User: The target is a CENP-V/GFA domain-containing protein from Gammaproteobacteria.

Target sequence: MIEVSCHCGNIKITVPATTETVTSCNCSACSKYASLWAYFSPTEVTINAAKDAISSYCWGYKTLEFHHCNNCGCLTHYTPTKIGNQNRMAVNFRLVNPNIIRSLRTRCVDGAADTWVEIKP

Starting nanobody: QVQLVESGGGLVQPGGSLRLSCAASGFTISNSAMTWVRQAPGKGPEWIAVIWDDGSIYRTDSTKGRFTISRDNAKNTLYLQMTSLKPEDTALYYCAKINHHFDDLAYRGPGTQVTVSS

Predicted complex (target, then binder):
Amino acid sequence: MIEVSCHCGNIKITVPATTETVTSCNCSACSKYASLWAYFSPTEVTINAAKDAISSYCWGYKTLEFHHCNNCGCLTHYTPTKIGNQNRMAVNFRLVNPNIIRSLRTRCVDGAADTWVEIKP
Amino acid sequence: QVQLVESGGGLVQPGGSLRLSCAASGFTISNSAMTWVRQAPGKGPEWIAVIWDDGSIYRTDSTKGRFTISRDNAKNTLYLQMTSLKPEDTALYYCAKINHHFDDLAYRGPGTQVTVSS
Repeated sequence: MIEVSCHCGNIKITVPATTETVTSCNCSACSKYASLWAYFSPTEVTINAAKDAISSYCWGYKTLEFHHCNNCGCLTHYTPTKIGNQNRMAVNFRLVNPNIIRSLRTRCVDGAADTWVEIKP
Repeated sequence: QVQLVESGGGLVQPGGSLRLSCAASGFTISNSAMTWVRQAPGKGPEWIAVIWDDGSIYRTDSTKGRFTISRDNAKNTLYLQMTSLKPEDTALYYCAKINHHFDDLAYRGPGTQVTVSS
């Protein structure tokens, strides 16, 4: 299991240690967040946070909510809205222990062009 | 370039059926989330159904199960099967491609008109 935590510790997320590749997307939201996404089924993810610790942002087609710690500001994960894919969520591995990230491949995708093809760094 | 072209609309009596088609070019629909949206005069857009790249489906409750989204990946075509049509289903129906993380760019077709009238 891998633990992902915001800087202040108010949000702690536990996921299976199954990730081999993280995704860097160049779309306007992801580039501004500087996020690295690892994808999971919501049933695989345990989120431990105090009530009221999480604030959310929903934009564009509104199929996703981006979640951040309302104290330290870290973007921790996103989840589907009602119209989103209920079988998939993402955790921001930018927050993962750097030793773990070094062993993972980063896949750069062209989300800005909305093609979702891998682009060369 | 991404292009979406809808067809299959028209005038139909209440209780009738239509199948709308959305031909996609410039991308592969099986790698994307695709949706049907309708817009009636004087109303905002309504999300009818979404089919995700993994095949999972959202359907709005407002159609009470009368509408079914599907796709044919070999033909790169999205469908909306509509049954038991009612006058309140009268609207412009268009398909759209949903990007992974959303931005201001919306890839949608010009739409096909569905008119349900006795």

Every structure and effect on binding here comes from computation, not experiment.

Does Y58D in the binder favour or disfavour binding? Y58, in CDR2, rests against target K82 and I83.

Expert: It strongly disfavours predicted binding, and the variant cannot be placed reliably. A short, charged aspartate probably cannot replace the ring's cover over I83 and the K82 side chain.

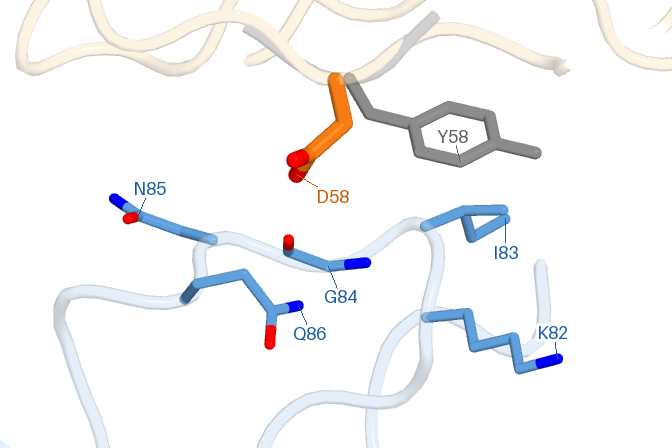
Y58D is overlaid on the earlier pose near target K82 and I83, with the old side chain gray, the new one orange and target residues blue. Only one of the repeated predictions is pictured each time, with dashes for its possible hydrogen bonds; some don't hold up in repeat predictions, and the text doesn't count them.

User: H101A, D103W and L105Y in CDR3: good idea or bad? H101 contacts target C25, C30, W37 and W116 and hydrogen-bonds to Y78. D103 and L105 only graze the target, around W59 to Y61 and A112.

Expert: Bad idea; predicted binding drops, with no dependable pose. Losing the well-surrounded histidine is a plausible cause, though the two bulky additions may contribute.

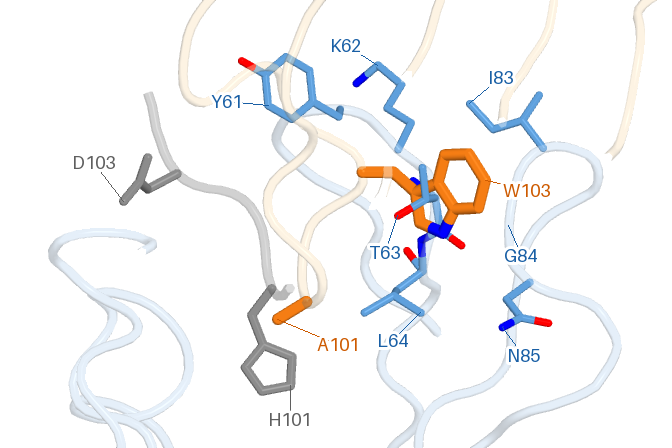
D103W and H101A are overlaid on the earlier pose, with target Y61 to L64 and I83 to N85.

User: Explain what D103Y alone does. The aspartate skims target S28, W59, G60, G111 and A112.

Expert: It impairs modelled binding and leaves the pose uncertain. Little contact is given up, so the ring may simply be too large here.

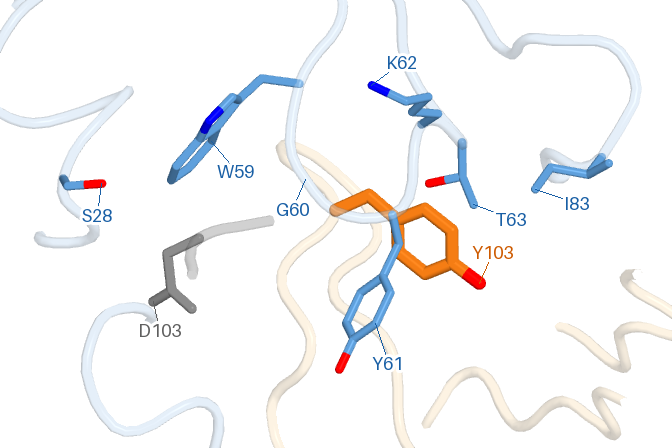
D103Y is overlaid on the earlier pose near target S28 and W59 to T63.

User: True or false: N99R would outperform the incumbent, still the starting design. N99, in CDR3, lies against target D114.

Expert: False, the two are predicted to roughly tie. Arginine also lies against D114, with no salt bridge despite the opposite charges. The change is not kept.

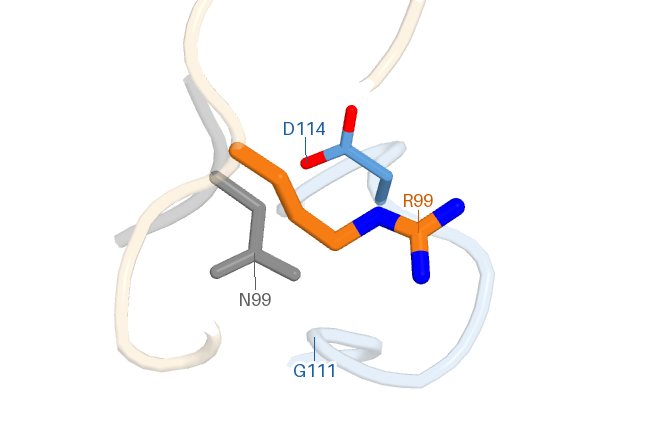
N99R is shown beside target G111 and D114.

User: Comment on N99R together with H100E and A106S. In CDR3, N99 touches target D114, H100 touches target W116, and A106 touches target Y61.

Expert: The set strongly favours predicted binding and becomes the incumbent. E100 forms a salt bridge with target R88, S106 hydrogen-bonds to target D114, and R99 bonds to the target's A112 backbone. Since N99R alone is neutral, the gain probably needs at least one of its companions.

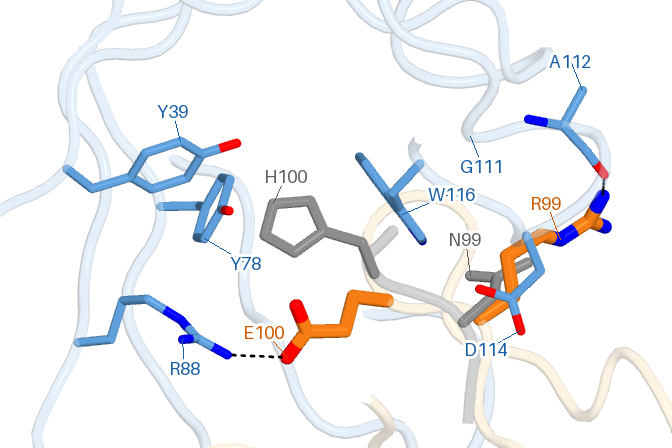
H100E and N99R are shown with target R88, A112, D114 and W116.

User: D53E, S56G and R99Q: good idea or bad? In CDR2, D53 pairs with target R88 and S56 bonds to target N85, while R99 holds target A112 and D114.

Expert: Bad idea; expected affinity falls sharply, and no reliable pose emerges. Three polar contacts are disturbed at once, so no single change takes the blame.

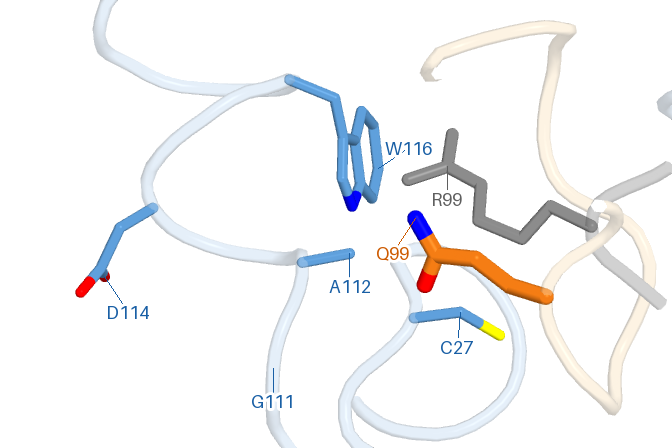
R99Q is shown near target A112, D114 and W116.

User: Explain what D54Y, S56D and R99K do. D54 hydrogen-bonds to target N85 and N87, S56 to target N85, and R99 to the target's A112 backbone.

Expert: They greatly impair computed binding. The pose is unresolved, but CDR2's hydrogen bonds may be disrupted, and lysine keeps arginine's charge without its reach.

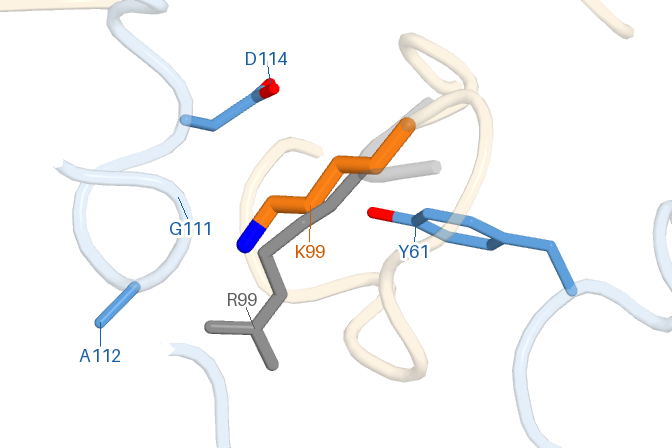
R99K is shown with target Y61, G111, A112 and D114.

User: True or false: D54S, R99G and E100K would beat the incumbent. D54 bonds to target N85 and N87, R99 to target A112, and E100 pairs with target R88.

Expert: False, the variant is predicted to do far worse and has no settled pose. Lysine would face the like-charged R88 and glycine removes a contacting side chain, either of which could hurt.

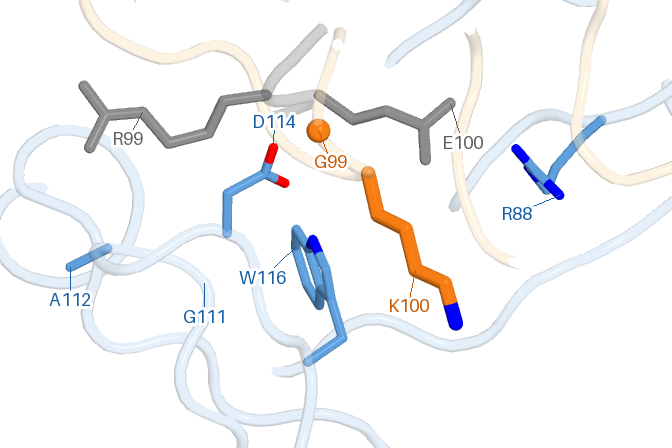
E100K and R99G are overlaid on the earlier pose near target R88, A112 and D114.

User: Do W52H, F102Y and D104W favour binding? W52, in CDR2, covers target T63, G84 and N85 and bonds to the I83 backbone. In CDR3, F102 meets target C27 and W59, while D104 has no lasting partner.

Expert: They heavily disfavour it in the predictions, which give no trustworthy pose. Shrinking the tryptophan or crowding CDR3 could be responsible.

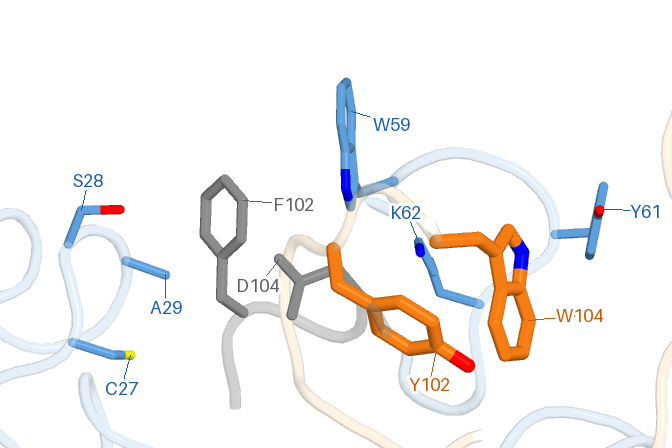
F102Y and D104W are overlaid on the earlier pose near target C27, W59 and Y61.

User: D53E, Y58F and Y107F: good idea or bad? D53 pairs with target R88, Y58 leans on target K82 and I83, and CDR3's Y107 brushes target A113.

Expert: Bad idea; predicted binding drops steeply. F58 keeps its packing, but E53 scarcely meets R88 and F107 has no stable contact. The lost salt bridge may matter, though the contacts hardly explain so large a fall.

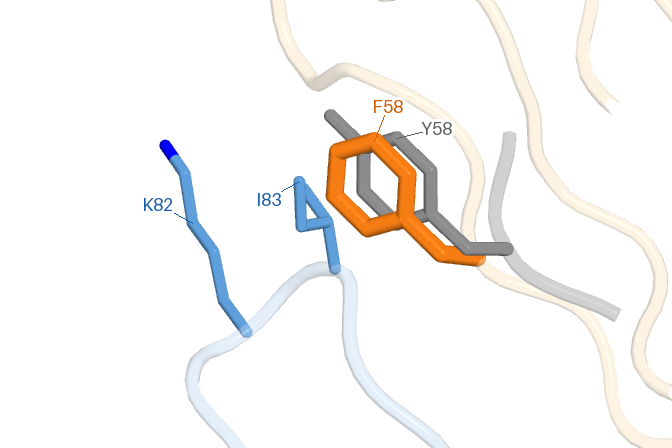
Y58F is shown against target K82 and I83.

User: Explain what D54P, F102E and D103G do. D54 bonds to target N85 and N87, F102 touches target C27 and W59, and D103 now contacts target K62 and bonds to T63.

Expert: They enhance predicted binding, and all three carry forward. E102 hydrogen-bonds to the backbone of target S28 and A29, and G103 makes a backbone-to-backbone bond with target Y61. Those two residues facing E102 begin a helix, where free amide groups suit a carboxylate. These gains seem to outweigh CDR2's lost bonds to target N85, N87 and R88.

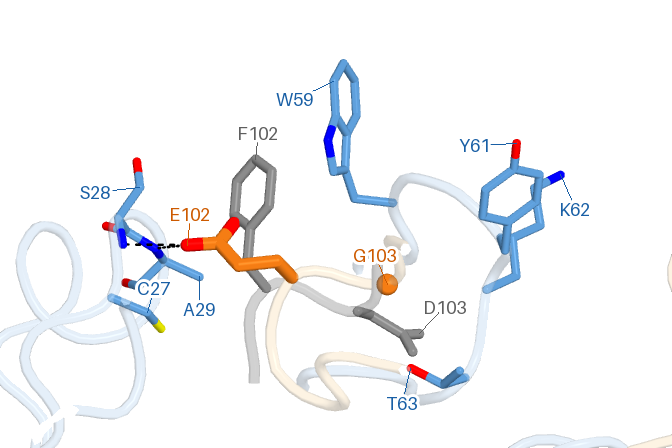
D103G and F102E are shown with target C27 to A29, W59 and Y61 to T63.

User: True or false: W52F, Y58D and R99M would outperform this incumbent. W52 covers target T63 and I83 to N85, Y58 meets target K82 and I83, and R99 contacts target A112 and D114.

Expert: False, it is expected to underperform badly, with no clear placement. Y58D is already damaging alone, and the other two changes remove hydrogen-bond donors, which may add to the cost.

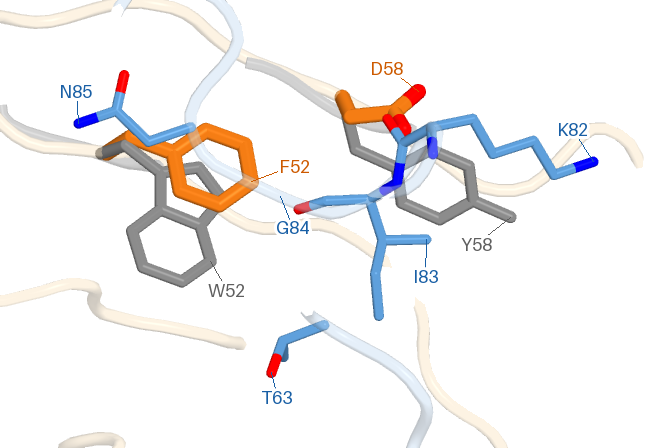
W52F and Y58D are overlaid on the earlier pose near target T63 and K82 to N85.

User: Comment on W52F with P54Y and Y58V. W52 and Y58 share the target's K82 to N85 loop, and P54 just reaches target N87.

Expert: The combination disfavours modelled binding. Y54 gains a bond to the target's Q86 backbone, but F52 lacks the bond to target I83, and V58 makes only faint contact. That loop appears to prefer the larger tryptophan and tyrosine.

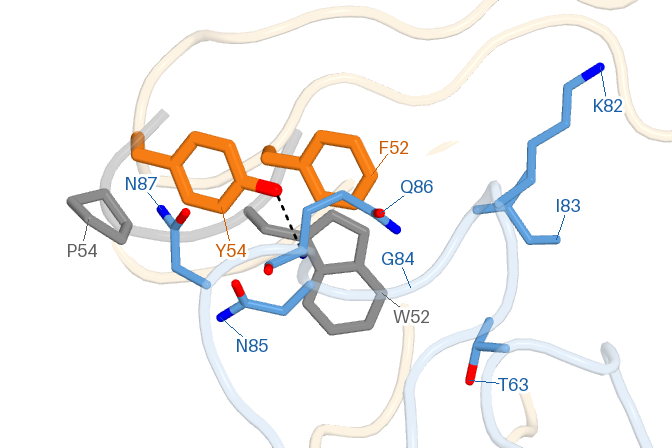
W52F and P54Y are shown with target T63 and K82 to N87.

User: A33G: good idea or bad? This CDR1 alanine has no consistent target contact.

Expert: Good idea; predicted affinity rises, and the change is kept. Glycine makes no stable contact either, while binder S56 gains packing against target Q86 and binder W52 loses it against target I83. The contacts do not explain the gain, though neighbouring loops may settle differently.

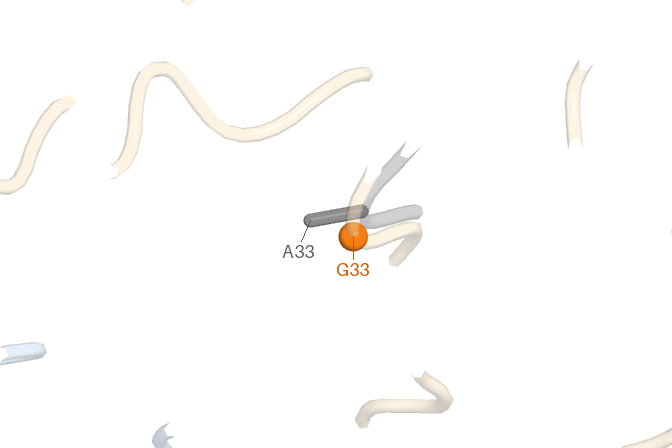
A33G is shown with no target residue close enough to draw.

User: Explain what W52L, P54T and E102H do. W52 engages target I83 to N85, P54 sits against target N87, and E102 bonds to the backbone of target S28 and A29.

Expert: They severely impair computed binding, leaving no convincing pose. Leucine cannot donate tryptophan's hydrogen bond, and histidine probably suits the helix start less well than glutamate.

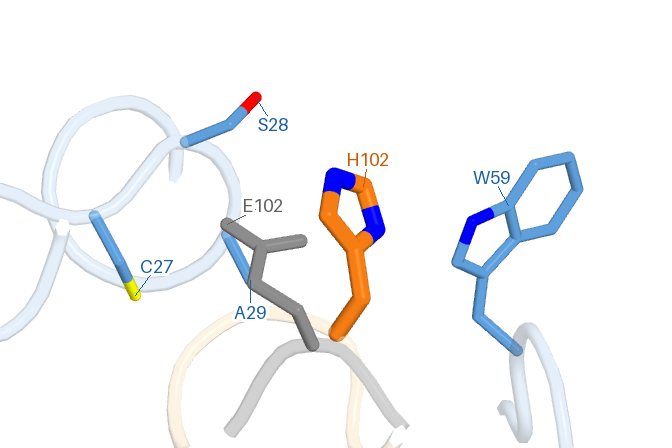
E102H is overlaid on the earlier pose near target C27 to A29 and W59.

User: True or false: P54L, H101D and G103E would beat the incumbent. P54 touches target N87, H101 nestles among target C25, C27, C30, Y78 and W116, and G103 bonds to the target's Y61 backbone.

Expert: False, predicted binding is far weaker and the pose is doubtful. Aspartate may fill the histidine's pocket poorly, and glutamate may crowd the glycine's position, but the effects are not separated.

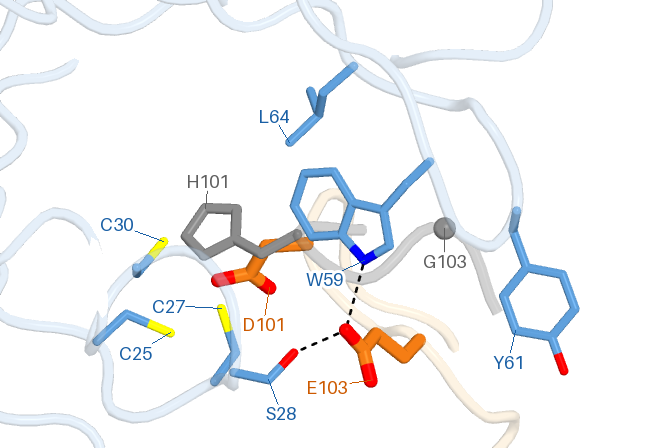
H101D and G103E are shown with target C25, C27, C30, W59 and Y61.

User: Do F27K, P54D and K97G favour or disfavour binding? F27, in CDR1, has no regular partner, P54 touches target N87, and K97, in CDR3, forms a salt bridge and a backbone bond with target D114.

Expert: They favour predicted binding and are kept. K27 takes over both interactions with D114, the restored D54 bonds to target N85 and N87, and binder N31 gains a bond to the target's T115 backbone. The relocated lysine probably covers for K97 while CDR2 regains hydrogen bonds, though no change is isolated.

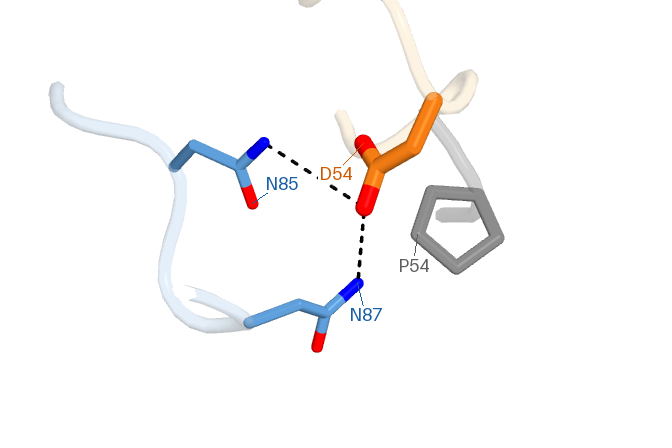
P54D is shown beside target N85 and N87.

User: Which design is best overall, and what does this target want from a binder?

Expert: That last variant is best, predicted to bind far better than the start. It carries F27K, A33G, K97G, N99R, H100E, F102E, D103G and A106S.

Final sequence: QVQLVESGGGLVQPGGSLRLSCAASGKTISNSGMTWVRQAPGKGPEWIAVIWDDGSIYRTDSTKGRFTISRDNAKNTLYLQMTSLKPEDTALYYCAGIREHEGDLSYRGPGTQVTVSS

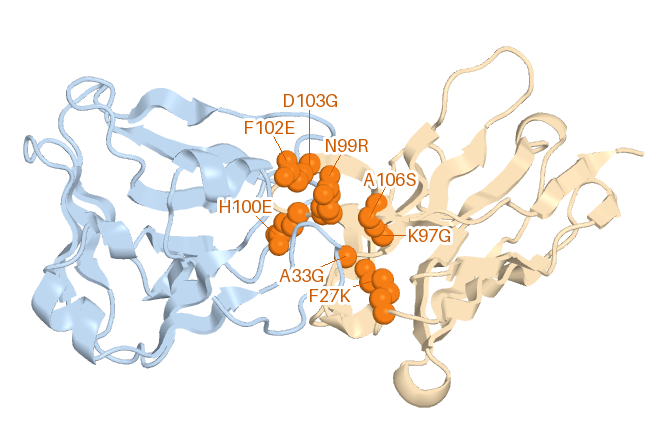
The final complex shows the target in pale blue and the binder in pale orange, with side chains that differ from the start as orange spheres.

The predictions favour large aromatics at binder W52 and Y58 against the target's K82 to N85 loop, beside framework W47 on target Y61 and I83. Short polar residues complete CDR2, with D53 facing target R88, and D54 and S56 bonding to target N85.

In CDR3, they favour H101 among the target's cysteines and Y78, flanked by E100 for target R88 and E102 for the helix start at target S28. Glycine suits binder positions 103 and 33. Around target D114, the preferred partners are positive or hydrogen-bonding: binder K27, R99 and S106.

The clearest things to avoid are aspartate at binder position 58 and a bulky ring at 103, each predicted to hurt alone. Variants that shrink W52, replace H101, lengthen D53 or reverse the charge at 100 also fare poorly, but like most of the gains, these lessons rest on grouped changes.